Target, an HTH merR-type domain-containing protein from Pseudomonadota: MPTTYTIAELAREFDITARAIRFYEDQGLLSPKREGVGGRNRVYTPRDRTRLKLTLRGKRLGLTLSEIKSIVDMYESPRDTVAQINRFLGVLAQQRLTLEQQRADIEMALEEISAHEEECRRLLSEDEAARDTA

Starting design, an 86-residue minibinder: SDADNALWEAFSKLLDDPDATMEDVQAVTADYAVGAKAEVLEEGEEEGLSEEEVEAALEEVEEMAEGEGRPLFFILMLFGPPRRRR

Backbone model:
């Protein structure tokens, strides 16, 4: 018996809207079947579910939907795999630089917080010492 | 098809496994090949295909399964969870 999913089940599983799922379908990332009266019911397959999972992970990496589709569709054109891998190494290198800058910014902010904490503790120690000698 | 569904369900589980390996991808594609060949044989019998037509379809399945392992492994490396060890 084939496993299928409704749009509501997928939206709930991945914590996204049905509108987003339909948008990914329009972009060619999902290809649900149409069933029911007048073809109104979208029926998603395990292939669609896996492609949705990949789409959301690619978005977290900062890839465009076009880039995600190119990578996810790679298994349909195995002979081109090496060329596509090399192209996307460049995309990943750029994303690494972006993430490294974000990490550096966070590290700098944490250092600033630590400096303020140290100064605050010093002021509290000075107040305590002044009160003790008085 | 049922073989396609099984492939994608199994691959989806590998995407959540930080220890998944190329061997795991190869096992998934080998299972796909077995199921897909069974479907070719069933469809050939139901549709009355010639021996030559069935053999050609079986060869297509085997070629696809051999070709799918590497791209699926690359997709796994790109989109899988962070590896626990470097």
């Amino acid at each position: 018996m084939p496993t299928t999913y409704t749009i509501a089940e997928l939206a709930r599983e991945f914590d996204i809207t049905a509108r987003a799922i339909r948008f990914y379908e329009d972009q060619g990332l999902l290809s649900p079947k149409r069933e029911g009266v007048g073809g109104r019911n979208r029926v998603y397959t395990p292939r669609d579910r896996t492609r949705l999972k990949l789409t959301l992970r690619g978005k977290r990496l900062g890839l465009t939907l076009s880039e995600i589709k190119s990578i996810v569709d790679m298994y349909e054109s195995p002979r081109d795999t090496v060329a596509q891998i090399n192209r996307f190494l460049g995309v990943l290198a750029q994303q690494r630089l972006t993430l490294e800058q974000q990490r550096a910014d966070i590290e700098m902010a944490l250092e600033e917080i630590s400096a303020h904490e140290e100064e605050c503790r010093r002021l509290l120690s000075e107040d305590e010492a002044a009160r003790d000698t008085a | 098809s049922d073989a396609d569904n099984a492939l994608w369900e199994a691959f989806s589980k590998l995407l959540d496994d930080p220890d998944a390996t190329m061997e795991d991808v190869q096992a998934v594609t080998a299972d796909y090949a077995v199921g897909a060949k069974a479907e070719v044989l069933e469809e050939g019998e139901e549709e009355g295909l010639s021996e030559e037509e069935v053999e050609a379809a079986l060869e297509e399945v085997e070629e696809m399964a051999e070709g799918e392992g590497r791209p699926l492994f690359f997709i796994l490396m790109l989109f899988g969870p962070p590896r626990r060890r470097r």

The binder starts with two helices against the target. Helix 1 lies along target P46, T50 and the basic residues R49, K53 and R57. Helix 3 covers a hydrophobic surface that includes target L54, L61, L63, I71 and M74. All structures and outcomes here are computed, not measured, with each effect judged by comparing predicted interfaces. Every mutation is in the binder.

## Round 1: L15->F and G80->Y

Q: L15 in helix 1 contacts target K53, L54 and R57, while loop residue G80 grazes target R57. Does L15->F with G80->Y undermine the starting design?

A: Yes, predicted binding falls sharply. The variant cannot be placed reliably on the target, so contacts cannot show which mutation is responsible.

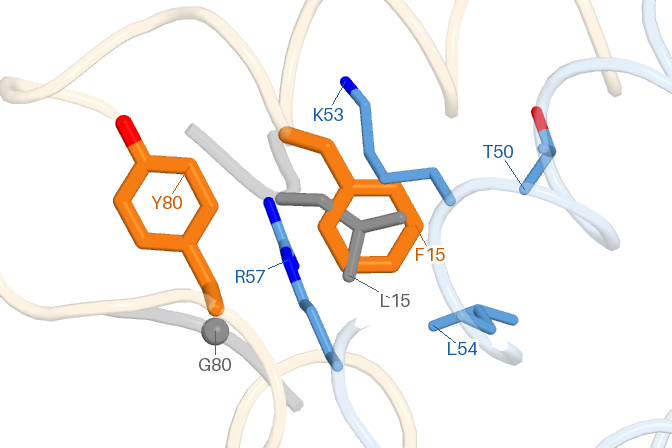
L15->F and G80->Y near target K53, L54 and R57, with old side chains gray, new ones orange and target residues blue. Dashes in these pictures mark polar contacts in a single prediction; only those that persist from model to model count as bonds in the text.

## Round 2: S12->N and D16->H

Q: In helix 1, S12 hydrogen-bonds to target R49 and K53, and D16 forms salt bridges with target K53 and R57. Would you keep S12->N with D16->H?

A: Drop it; predicted binding suffers badly, and no trustworthy binding mode emerges. Losing a negative charge beside basic residues is a plausible cause, though the mutations are not separated.

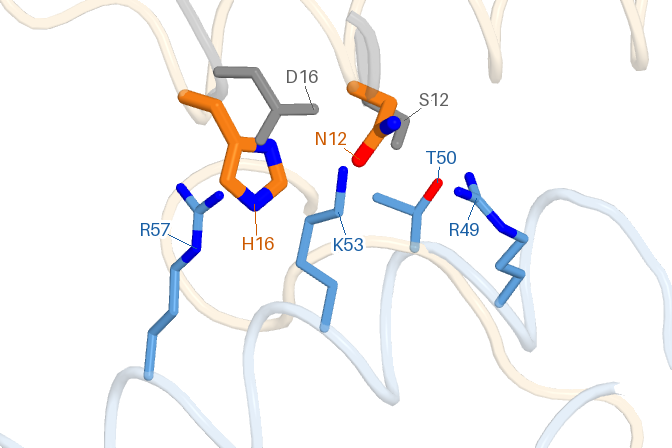
S12->N and D16->H, overlaid on the earlier pose, with target R49, K53 and R57.

## Round 3: D16->Q

Q: Now only D16, the partner of target K53 and R57, changes. Does D16->Q help or hurt?

A: It hurts predicted binding greatly, again leaving the binder's placement uncertain. Glutamine can hydrogen-bond but has no charge, which suggests the salt bridges anchor helix 1.

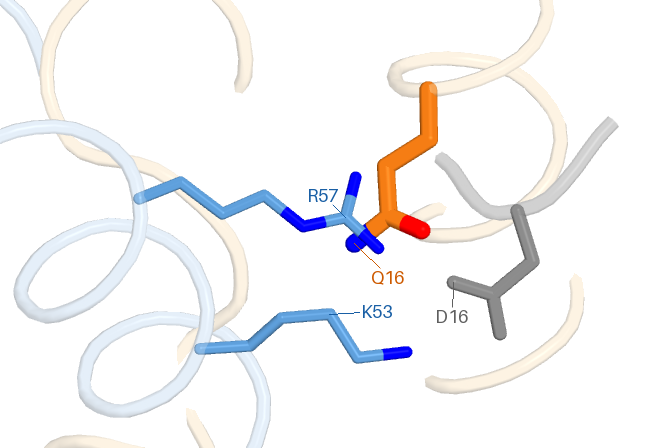
D16->Q, overlaid on the earlier pose, with target K53 and R57.

## Round 4: S12->D and E63->Y

Q: S12 contacts target R49, T50 and K53, while E63 in helix 3 has no stable partner. Would S12->D with E63->Y outcompete the starting design?

A: Yes, it is predicted to, and it becomes the best design so far. D12 forms salt bridges with target R49 and K53, and Y63 rests on target P78 and R79. Binder R70 gains a hydrogen bond to target T81. Either charge pairing or added packing could explain the gain.

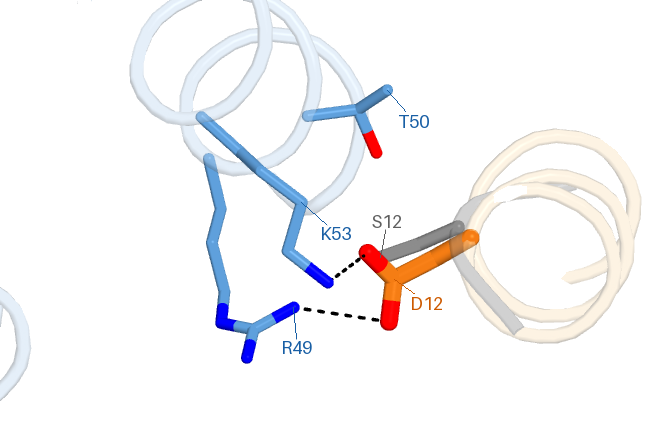
S12->D with target R49, T50 and K53.

## Round 5: D12->W

Q: D12 now pairs with target R49 and K53. Which binds more strongly, D12->W or the best design so far?

A: The best design so far is predicted to be stronger. Tryptophan lies against target F14, R49, T50 and K53, but this broader contact apparently cannot replace the salt bridges.

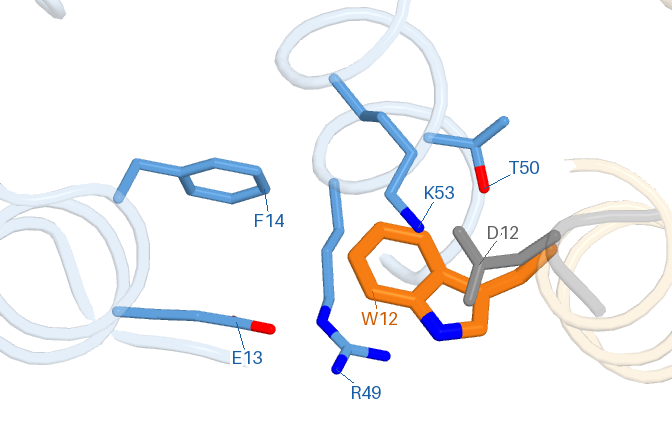
D12->W with target F14, R49, T50 and K53.

## Round 6: D12->G

Q: Does D12->G, at the same spot facing target R49 and K53, undermine the best design so far?

A: Yes, modelled binding weakens. Glycine offers only a backbone hydrogen bond to target K53. Since both a bulky and a tiny replacement lose, the likely asset is aspartate's charge.

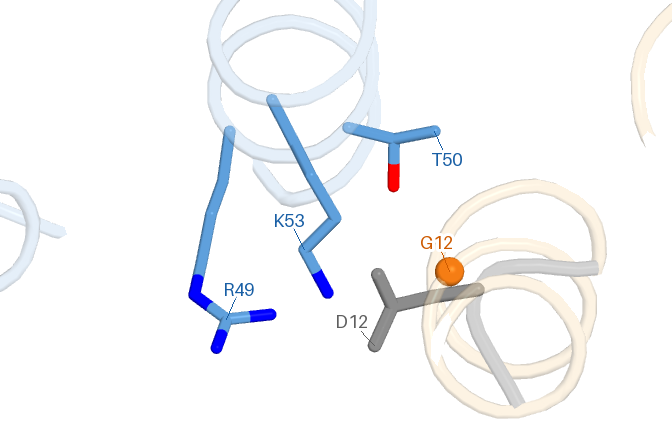
D12->G with target R49, T50 and K53.

## Round 7: L78->W

Q: L78 in helix 3 touches target I71 and F88. Would you keep L78->W or drop it?

A: Drop it; expected binding suffers. Tryptophan additionally reaches target L63, V91 and L92, but binder R70 loses its hydrogen bond to target T81. The larger ring may nudge helix 3 out of position.

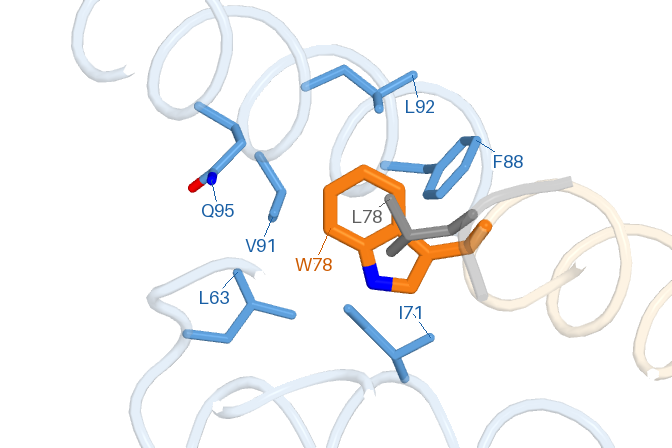
L78->W with target L63, I71, F88, V91 and L92.

## Round 8: Y63->F and I75->Q

Q: In helix 3, Y63 rests on target P78 and R79, and I75 on target L54, I71 and V72. Does Y63->F with I75->Q help or hurt?

A: It hurts predicted binding severely. F63 holds no lasting contact, and Q75 trades its packing for a hydrogen bond to the backbone of target I71. Burying a polar amide among hydrophobic residues is probably costly, although either mutation could contribute.

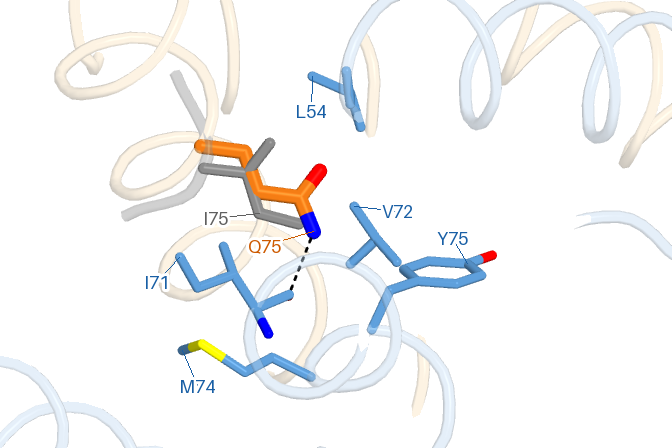
I75->Q with target L54, I71 and V72.

## Round 9: P71->A

Q: P71 in helix 3 sits against target M74, Y75 and Q84. Would P71->A outcompete the best design so far?

A: Yes, predicted binding improves, and A71 is carried forward with D12 and Y63. Alanine still touches target M74 and Y75, while binder M64, G67 and E68 gain contacts with target R79, Q84 and P78, respectively. Proline disrupts helical hydrogen bonding, so replacing it may let the helix settle against the target.

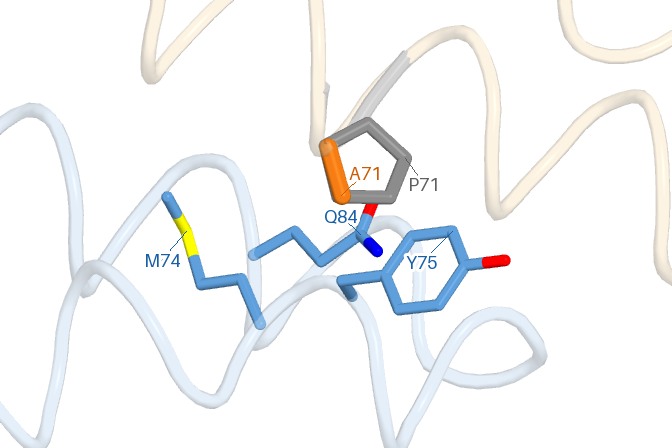
P71->A with target M74, Y75 and Q84.

## Round 10: W8->Y and R70->N

Q: W8 in helix 1 nestles among target P46, R47, T50 and Y75. R70 in helix 3 hydrogen-bonds to target T81, Q84 and the P78 backbone. How does W8->Y with R70->N rank against the best design so far?

A: It is predicted to bind far more weakly. Y8 gains a hydrogen bond to target Y75 but loses P46, and N70 has no stable partner, probably being too short. Both losses may matter.

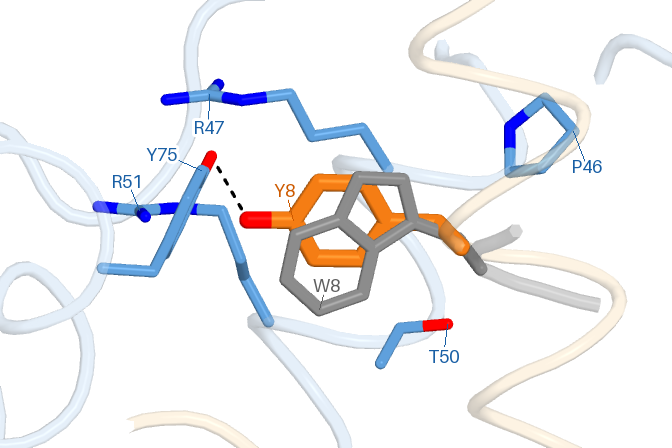
W8->Y with target P46, R47, T50 and Y75.

## Round 11: E68->T

Q: E68 in helix 3 lies against target Y75 and P78. Does E68->T undermine the best design so far?

A: Yes, computed binding declines. Threonine only brushes those residues, and binder G67 loses its backbone hydrogen bond to target Q84. A short, branched side chain probably offers less reach and suits the helix less well.

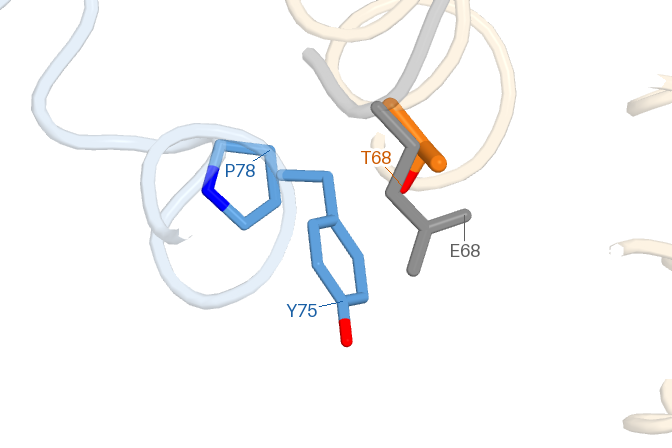
E68->T with target Y75 and P78.

## Round 12: N5->D and W8->M

Q: In helix 1, N5 touches target P46, and W8 touches target P46, R47, T50 and Y75. Would you keep N5->D with W8->M?

A: Drop it; predicted binding is much weaker. D5 adds a hydrogen bond to target T45, but M8 misses target P46, and binder E9 loses its hydrogen bond to target T3. The missing tryptophan ring is a suspect, though this pair cannot establish that.

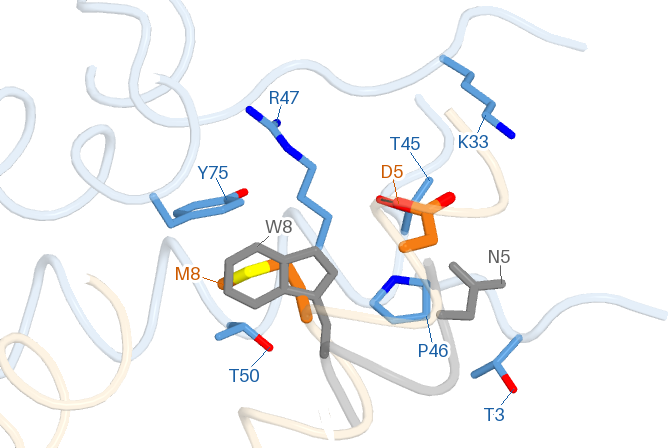
N5->D and W8->M with target T45, P46, R47, T50 and Y75.

## Round 13: F79->Y

Q: F79 in helix 3 fills a pocket formed by target L54, R57, G58, L61, L63 and I71. Does F79->Y help or hurt?

A: It hurts modelled binding. Tyrosine touches the same residues, so the contacts do not explain the loss. Its hydroxyl may be costly to bury in this mostly hydrophobic pocket.

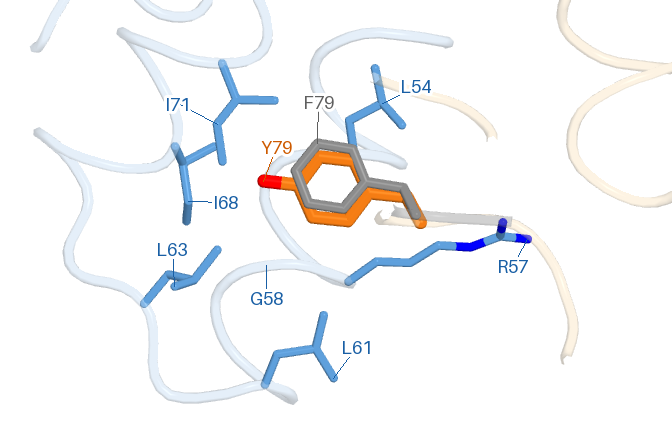
F79->Y with target L54, R57, L61, L63 and I71.

## Round 14: E68->W

Q: E68 contacts target Y75 and P78. Would E68->W outcompete the best design so far?

A: No, it is predicted to lose. Tryptophan keeps both contacts, but binder G67 and R70 lose hydrogen bonds to target Q84 and T81, respectively. Its bulk may displace these neighbors.

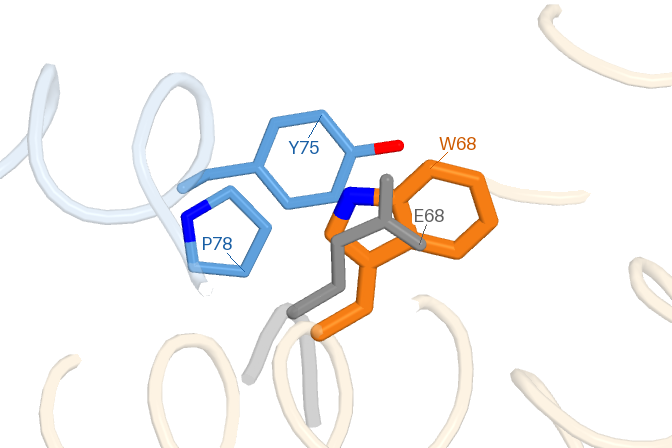
E68->W with target Y75 and P78.

## Round 15: W8->F

Q: W8 sits among target P46, R47, T50 and Y75. Which binds more strongly, W8->F or the best design so far?

A: The best design so far, by a wide predicted margin. Phenylalanine meets the same residues, so contacts say little about why. Every variant replacing W8 fares much worse, suggesting that the full indole ring matters.

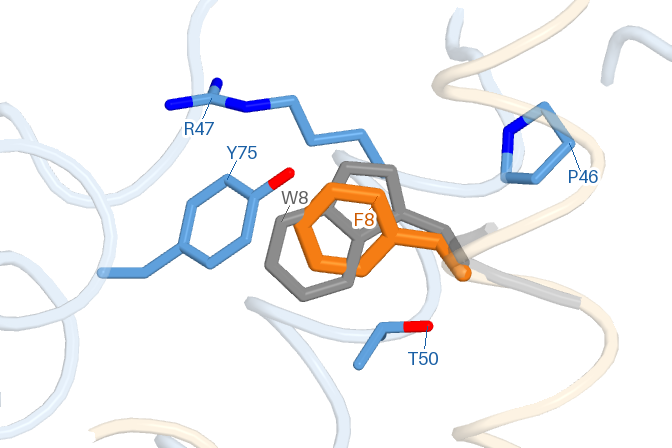
W8->F with target P46, R47, T50 and Y75.

## Round 16: Y63->E

Q: Y63 leans on target R79 and hydrogen-bonds to its backbone. Does the reversal Y63->E undermine the best design so far?

A: No, predicted binding keeps pace, and with no clear gain Y63 stays. E63 makes no lasting contact, while binder E60 picks up packing against target R79. Tyrosine looks dispensable, which points to S12->D for the gain in round 4 and, less directly, I75->Q for the loss in round 8.

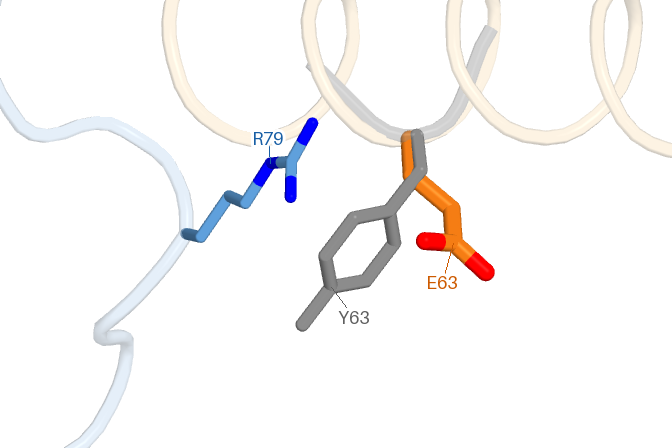
Y63->E with target R79.

## Round 17: N5->D

Q: N5 touches target P46. Would you keep N5->D alone or drop it?

A: Either way; expected binding hardly shifts, and N5 stays. Aspartate makes the same contact, so W8->M probably accounts for the loss in round 12.

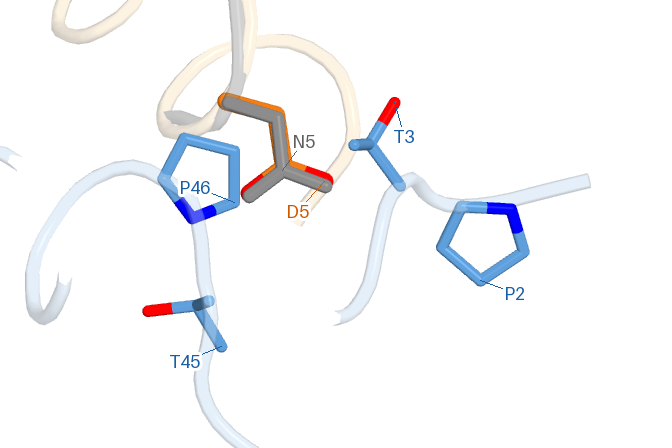
N5->D with target T3, T45 and P46.

## The final design

The overall best comes from round 9. It carries S12->D, E63->Y and P71->A, has a confidently modelled interface, and is predicted to bind far better than the starting design.

Final sequence: SDADNALWEAFDKLLDDPDATMEDVQAVTADYAVGAKAEVLEEGEEEGLSEEEVEAALEEVEYMAEGEGRALFFILMLFGPPRRRR

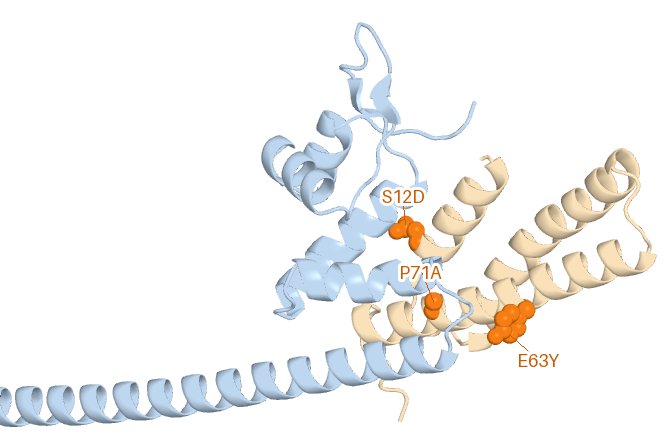
The final complex, with the target pale blue, the binder pale orange and the mutated side chains as orange spheres.

## What this target wants

On binder helix 1, the predictions favor tryptophan at position 8 and aspartates at 12 and 16, facing target R49, K53 and R57. On helix 3, they favor hydrophobic residues that fit closely: I75, L78 and F79. Alanine is preferred to proline at 71, alongside E68 against target Y75 and P78, and probably R70 reaching target T81 and Q84. Binder positions 5 and 63 appear more tolerant.

The predictions disfavor removing either aspartate's charge, shrinking W8, adding polar groups at 79 and probably 75, placing tryptophan at 68 or 78, and shortening E68 to threonine. Touching more of the target does not by itself improve predicted binding; matching its charge and shape appears to matter more.